The nanobody in this run covered a mostly helical surface of bacterial chorismate mutase. Along it, hydrophobic valines and leucines mix with serines and charged side chains, ending in a short loop at the C-terminus.

Target sequence: MPLAPDACSNLDEIRTGMDAIDREIVALIARRVDYVRNAAKFKTSSANVAAPDRVAAVLKTRREWAEAAGLSGEVIEGLYRDLVSYSVSEEHKRWLELNPQG

Starting nanobody: QVQLVESGGGLVQPGGSLRLSCAASGFTGTININNWYRQVPGQGLEWVTSIYKHGGTEYADSVKGRFTVSRDNPKSTVSLQMNSLKPEDTGVYYCMAIDWGYYLTLHWGQGTQVTVSS

Predicted starting complex, target first:
Amino acid sequence: MPLAPDACSNLDEIRTGMDAIDREIVALIARRVDYVRNAAKFKTSSANVAAPDRVAAVLKTRREWAEAAGLSGEVIEGLYRDLVSYSVSEEHKRWLELNPQG
Amino acid sequence: QVQLVESGGGLVQPGGSLRLSCAASGFTGTININNWYRQVPGQGLEWVTSIYKHGGTEYADSVKGRFTVSRDNPKSTVSLQMNSLKPEDTGVYYCMAIDWGYYLTLHWGQGTQVTVSS
């Protein structure tokens, strides 16, 4: 475990902590994408892959979670918009593999 | 209204090159993800390449090193440079967009034919 942020004594210790956290973030993003790709087999059409009601709910709650954690809801929602569009693209690629006639 | 229009397809000999364009209109801002798909005769749609809002690109293994996707934001176009073309590249090439308006939505163009044949 890296040092707590306020316990760091120099920039190298800060960077070690950031690198450790970023490895976890990337791994969790990969797990999330895997769940989204595996949702493809339950979708009946290309239009259903985007899941607009679910996506709207996701953005709303992630904004709320960000604000509760002392972060900008707007900035975090922007990150999730990018993450969602990437994962929906990955799901759609998988859906077309399963449904090659569209 | 949101529209994608592909152009630049045609007949080319093996080893030749083509440049496809996808003109986008009606979108507000930079499109989040542009994908190129192709429909090869006798097969379903096959993903070819993606270009992301922030400039990152990905390619199918079958086209890496031969195809290059790019975006010209002032012109609202996405281009696909196809080099060292093979008969296997024959198909209808579709531009697709995944974009945030009020909702996250998927949009397709009508396609452009690419034929690689002696």

Residues are numbered sequentially along each chain, not by an antibody scheme. All structures and changes in binding described here came from computational prediction, with nothing measured.

At the start, the binder's CDR3 supplied much of the hydrophobic contact, from Trp100 near the target's Val55 and Leu59 to Met96 and Leu106 at its His92. CDR1 and CDR2 added hydrogen bonds to the target's Asp82, Ser89 and Lys93, while framework residues met its Leu96 and Pro100. This design was the initial running best.

## Candidate 1: Asn34Thr and Met96Ile

Asn34Thr in CDR1 and Met96Ile in CDR3 were predicted to be advantageous, and both entered the running best. Position 34 had no lasting contact with the target in either form, while isoleucine took over methionine's place against the target's His92. Elsewhere, the binder's Ile33 reached the target's Ser89 and its Leu106 reached Ala50, although its Glu58 lost a salt bridge to Lys93. The stiffer, branched isoleucine may have steadied the interface, but the two mutations could not be separated.

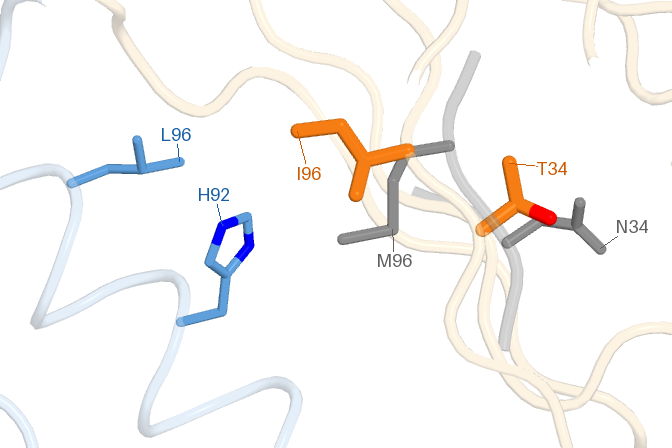
Met96Ile and Asn34Thr with the target's His92 and Leu96, showing old side chains in gray, new ones in orange and target residues in blue. In every panel, a dashed line is a polar contact in that particular model; the text counts only contacts that most of the models share.

## Candidate 2: Tyr52Lys and Leu104Phe

Together, Tyr52Lys in CDR2 and Leu104Phe in CDR3 were predicted to be severely damaging. The binder could no longer be placed reliably on the target. Its Tyr52 had only grazed the target's Tyr86 and Lys93, whereas its Leu104 had nestled against Val84, Ser85 and Val88. A rigid ring may have fitted that patch poorly, and the new lysine may have been repelled by Lys93.

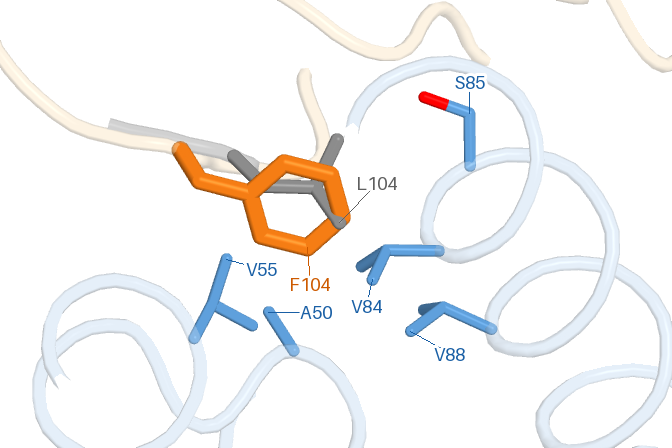
Leu104Phe with the target's Ala50, Val55, Val84, Ser85 and Val88.

## Candidate 3: Ile96Asp and Ile98Leu

The prediction for Ile96Asp with Ile98Leu, both in CDR3, was heavily damaging. No dependable binding mode emerged. The isoleucines had rested on the target's His92 and Ser89, respectively. Aspartate was the more drastic change and the likelier cause, since burying its charge would mean giving up water.

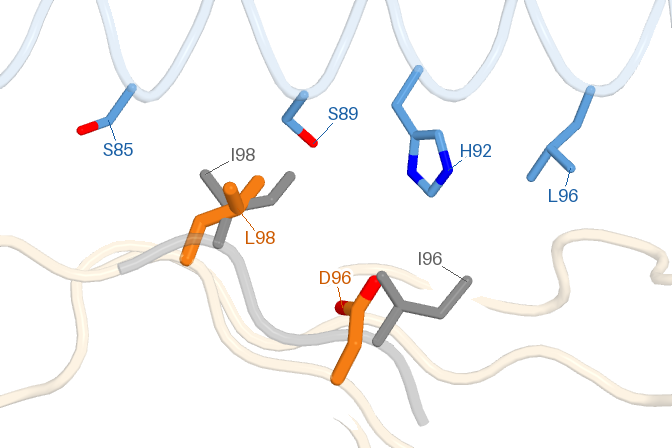
Ile98Leu and Ile96Asp with the target's Ser85, Ser89, His92 and Leu96.

## Candidate 4: Ile98Val and Leu104Val

Shortening two CDR3 side chains through Ile98Val and Leu104Val was predicted to be strongly damaging. The binder's Val98 kept the target's Ser89 and added Ser85, but its Val104 left Val84, Ser85 and Val88 for Ala50 and Val55. New hydrogen bonds from the binder's Asn32 and Trp100 to the target's Ser85 did not compensate. Valine may have been too short to fill leucine's place.

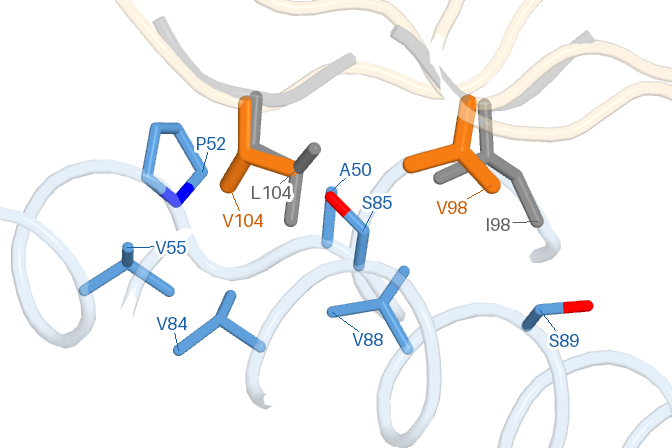
Leu104Val and Ile98Val with target residues including Ala50, Val55, Val84, Ser85, Val88 and Ser89.

## Candidate 5: Ile96Arg and Leu106Gly

Ile96Arg and Leu106Gly were predicted to be very damaging as a pair. The complex became too uncertain to read new contacts from. Both original CDR3 residues had leaned on the target's His92, with Leu106 also touching its Ala50. A long, charged arginine and a glycine with no side chain probably dismantled that hydrophobic cover.

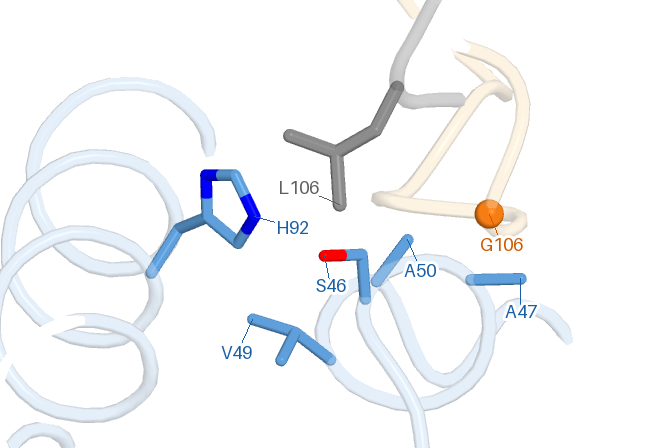
Leu106Gly laid onto the earlier design's pose, with the target's Ser46, Ala47, Val49, Ala50 and His92.

## Candidate 6: Ile98Leu and Tyr103Gly

This candidate combined Ile98Leu and Tyr103Gly in CDR3 and was predicted to be damaging. Leucine kept the contact with the target's Ser89 and added Val88, while glycine gave up tyrosine's contact with its Pro52. The binder's Ile33 also came away from Ser89, its Trp108 left His92, and its Trp100 lost a hydrogen bond to the backbone of the target's Arg81. Leucine's different branching may have unsettled these contacts, though neither mutation was isolated.

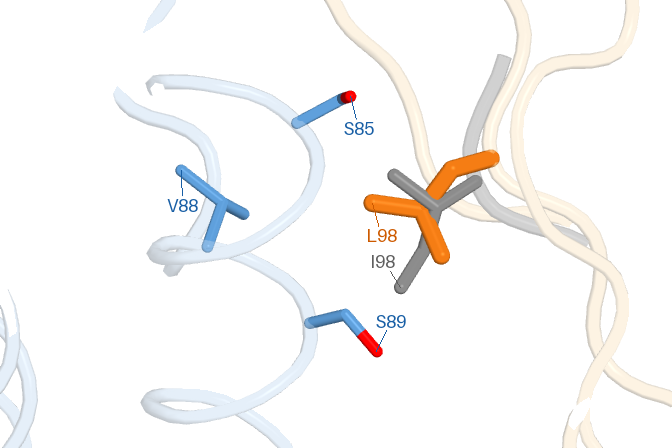
Ile98Leu with the target's Ser85, Val88 and Ser89.

## Candidate 7: Ser50Pro and Leu104Ser

Pairing Ser50Pro in CDR2 with Leu104Ser in CDR3 was predicted to be highly damaging. No convincing arrangement of the two proteins resulted. Proline lacks the hydroxyl of the binder's Ser50, which had hydrogen-bonded to the target's Lys93. At position 104, a small polar serine offered little to the target's Val84 and Val88, so either loss could have been responsible.

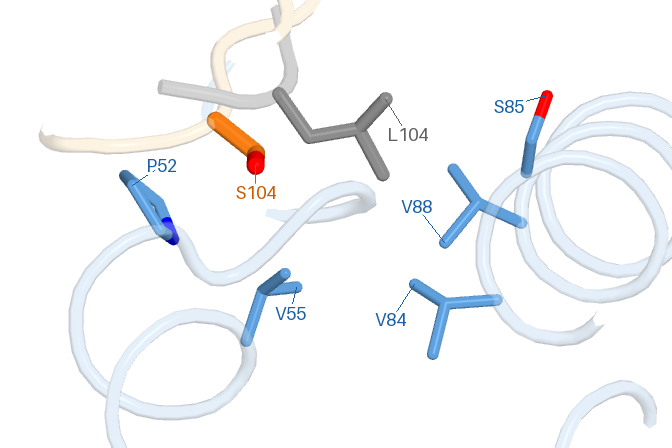
Leu104Ser with the target's Pro52, Val55, Val84, Ser85 and Val88.

## Candidate 8: Ile96Pro and Leu104Phe

For Ile96Pro with Leu104Phe, the predicted effect was severely damaging. The binder's position was left unresolved. Proline may have distorted the strand that had presented Ile96 to the target's His92. Phenylalanine had now twice accompanied a large setback when it replaced leucine beside the target's Val84 and Val88, each time with a different partner mutation.

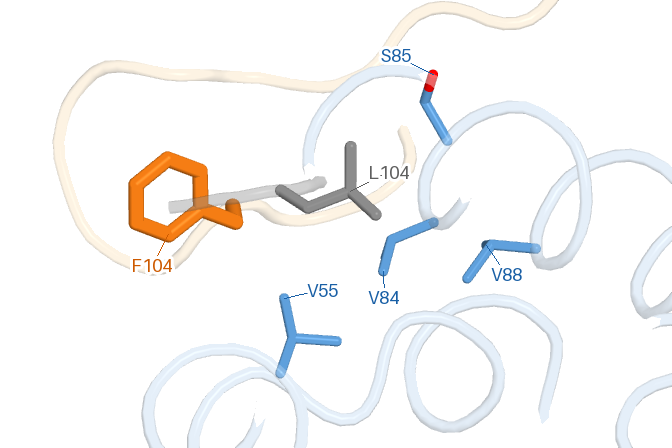
Leu104Phe laid onto the earlier design's pose, with the target's Val55, Val84, Ser85 and Val88.

## Candidate 9: Asn35Ser and Tyr52Trp

Asn35Ser in CDR1 and Tyr52Trp in CDR2 were predicted to be damaging. Asparagine had hydrogen-bonded to the target's Ser89, which the shorter serine only brushed. Tryptophan lay against the target's Asp82, replacing tyrosine's faint contacts with Tyr86 and Lys93. The binder's Ser50 also lost its hydrogen bond to Lys93, although its Glu58 regained the salt bridge. The lost hydrogen bonds plausibly outweighed the gains.

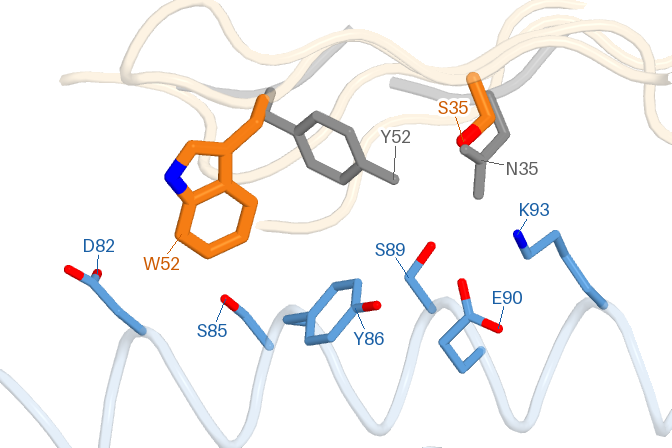
Tyr52Trp and Asn35Ser with the target's Asp82, Ser85, Tyr86, Ser89, Glu90 and Lys93.

## Candidate 10: Asn32Ser and Leu104Tyr

Introducing Asn32Ser in CDR1 alongside Leu104Tyr was predicted to be strongly damaging. The modelled complex was unreliable. The binder's Asn32 had only skimmed the target's Asp82 and Ser85, so suspicion fell mainly on tyrosine. Like phenylalanine, it may have been the wrong shape for the surface around the target's Val84 and Val88.

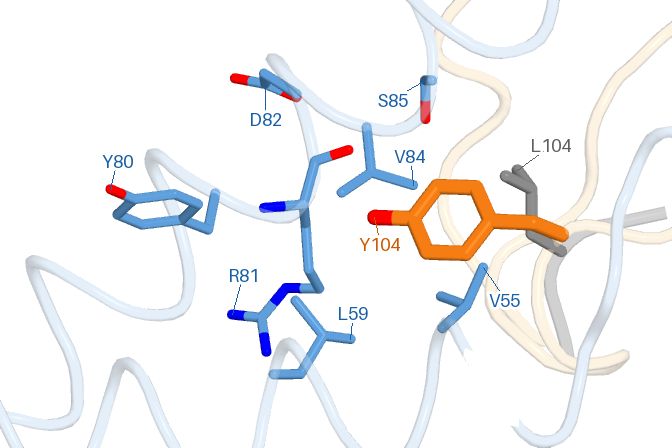
Leu104Tyr with target residues including Val55, Leu59, Arg81, Val84 and Ser85.

## Candidate 11: Ile33Glu and Leu104Arg

Two charges, from Ile33Glu in CDR1 and Leu104Arg in CDR3, were predicted to be heavily damaging. The binder found no well-defined seat. Its Ile33 had lain against the target's Ser85 and Ser89, and its Leu104 against Val84, Ser85 and Val88. That uncharged stretch presumably offered neither new side chain a salt bridge to repay burial.

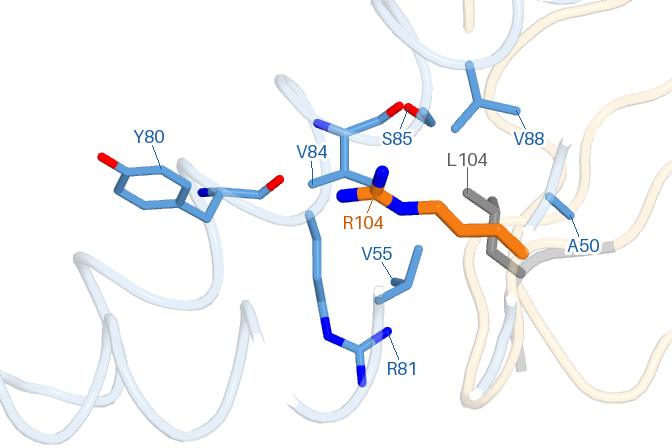
Leu104Arg laid onto the earlier design's pose, with target residues including Val55, Arg81, Val84, Ser85 and Val88.

## Candidate 12: Gly101Glu and Leu106Ile

The CDR3 mutations Gly101Glu and Leu106Ile were predicted to be advantageous, making this the new running best. Position 101 stayed clear of the target before and after. Isoleucine kept the target's Ala50 and His92 and also reached Val49, suggesting a better fit, though the glutamate may have helped indirectly. The binder's Asn32 gained a hydrogen bond to the target's Ser85 and its Glu58 paired with Lys93 again, while its Trp100 lost the hydrogen bond to Arg81's backbone.

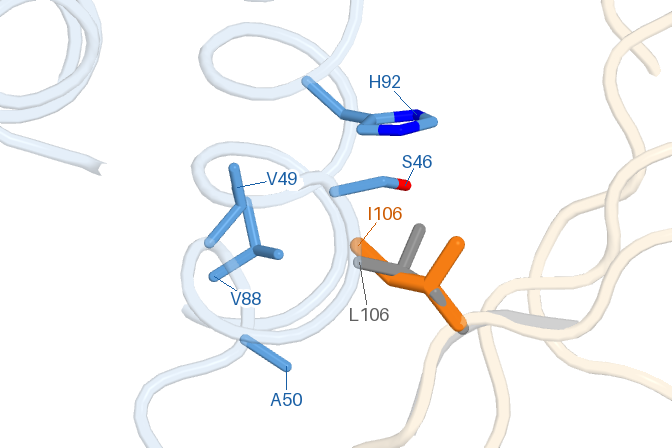
Leu106Ile with the target's Ser46, Val49, Ala50, Val88 and His92.

## Candidate 13: Glu101Arg and Ile106Ala

Changing the same positions by Glu101Arg and Ile106Ala was predicted to be very damaging. Arginine, like glutamate, made no persistent contact. Alanine retained the target's His92 but fell short of Val49 and Ala50. The binder's Trp100 also lost the target's Val55 and Val84, and its Trp108 lost a hydrogen bond to Ser46. The smaller side chain may have loosened CDR3, although the charge reversal could also have mattered.

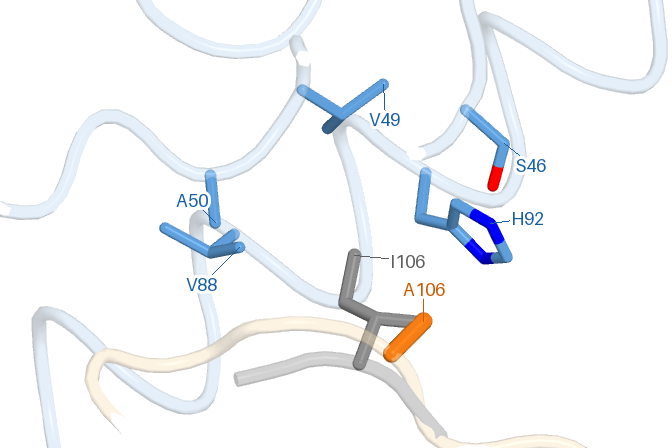
Ile106Ala with the target's Ser46, Val49, Ala50, Val88 and His92.

## Candidate 14: Asp99Ala and Tyr103Gly

With Asp99Ala and Tyr103Gly in CDR3, the predicted effect was advantageous, and both were carried into the running best. Neither new residue engaged the target, and tyrosine's contact with its Pro52 disappeared. The binder's Asn32 gained a hydrogen bond to the target's Asp82, and both Asn32 and Ile98 settled against Ser85. Meanwhile, its Ile33 left Ser85, its Trp100 left Val84, and its Glu58 lost the salt bridge.

These exchanges did not clearly explain the gain. They did suggest that the Pro52 contact was dispensable, and that Ile98Leu may have been the costlier mutation in candidate 6.

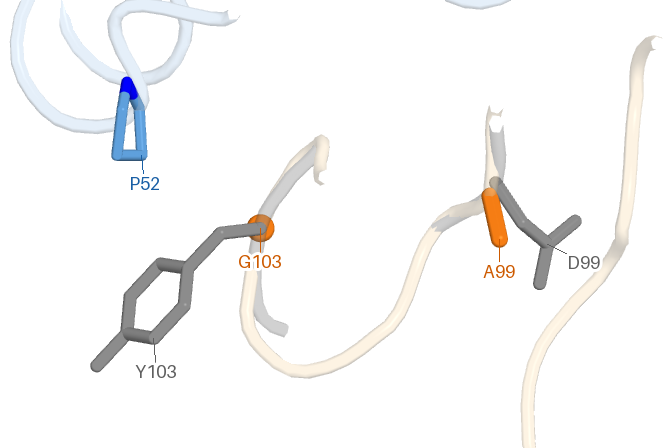
Tyr103Gly and Asp99Ala with the target's Pro52.

## Candidate 15: Leu104Val and Ile106Val

Leu104Val and Ile106Val were predicted to be severely damaging in combination. The binder's Val104 held the target's Val88 but lost Val84 and Ser85, while its Val106 held His92 but lost Val49 and Ala50. The binder's Trp100 regained Val84, to little avail. Both positions remained hydrophobic, so reach appeared to matter as well as chemistry.

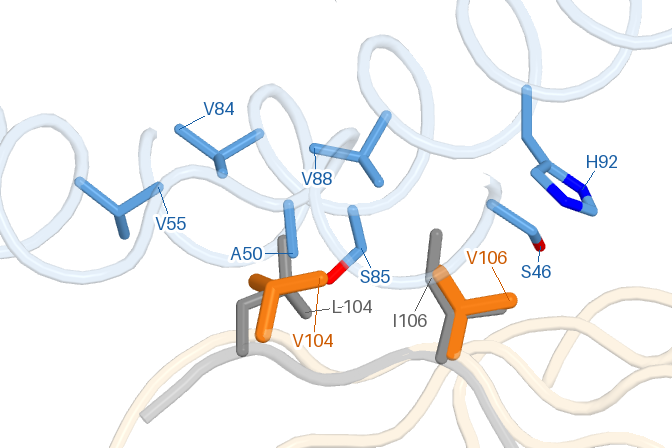
Leu104Val and Ile106Val with the target's Ser46, Ala50, Val55, Val84, Ser85, Val88 and His92.

## Candidate 16: Ser50Glu and Leu104Lys

The pair Ser50Glu and Leu104Lys was predicted to be highly damaging. Glutamate turned serine's hydrogen bond to the target's Lys93 into a salt bridge, but also sat near its negatively charged Glu90. Lysine abandoned the target's Val84, Ser85 and Val88, and the binder's Trp108 lost Ser46 and Leu96. Charge repulsion and the vacated hydrophobic patch probably outweighed the salt bridge and new contacts from the binder's Tyr52 and Trp100.

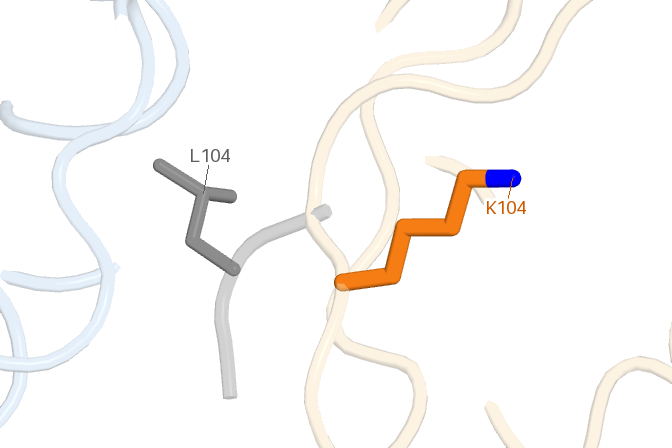
Leu104Lys with the old binder laid onto the new pose, and no target residue near enough to be drawn.

## What the target wants

Candidate 14 was the best design overall, carrying Asn34Thr, Met96Ile, Asp99Ala, Gly101Glu, Tyr103Gly and Leu106Ile. Its interface was modelled with confidence, and its predicted binding was far better than that of the starting nanobody.

Final nanobody: QVQLVESGGGLVQPGGSLRLSCAASGFTGTINITNWYRQVPGQGLEWVTSIYKHGGTEYADSVKGRFTVSRDNPKSTVSLQMNSLKPEDTGVYYCIAIAWEYGLTIHWGQGTQVTVSS

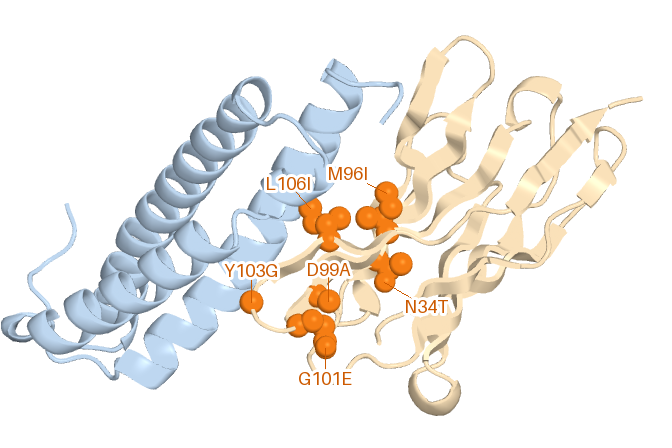
The whole final complex, with the target in pale blue, the binder in pale orange and side chains that differ from the start as orange spheres.

The predictions favored medium-sized aliphatic side chains in the binder's CDR3. Leu104 covered the target's Val84, Ser85 and Val88, and every candidate replacing it fared far worse, though always with a second mutation. Isoleucine suited position 106 against the target's Val49, Ala50 and His92, position 96 against His92, and position 98 against Ser85 and Ser89. The binder's Trp100, against Val55, Leu59 and Arg81, and its framework contacts around the target's Leu96 and Pro100 were retained but never tested by mutation.

Around this core, the predictions favored neutral hydrogen-bonding residues: the binder's Asn32 for the target's Asp82 and Ser85, Asn35 for Ser89, and Ser50 for Lys93. The binder's Lys53 also formed a salt bridge with Asp82, whereas its Glu58 salt bridge to Lys93 appeared optional.

The changes to avoid, on these predictions, were charges at binder positions 33, 96 and 104, aromatic rings at 104, shorter side chains at 104 and 106, and proline at 50 or 96. Positions 34, 99, 101 and 103, which ended without target contacts, appeared to leave more room for change.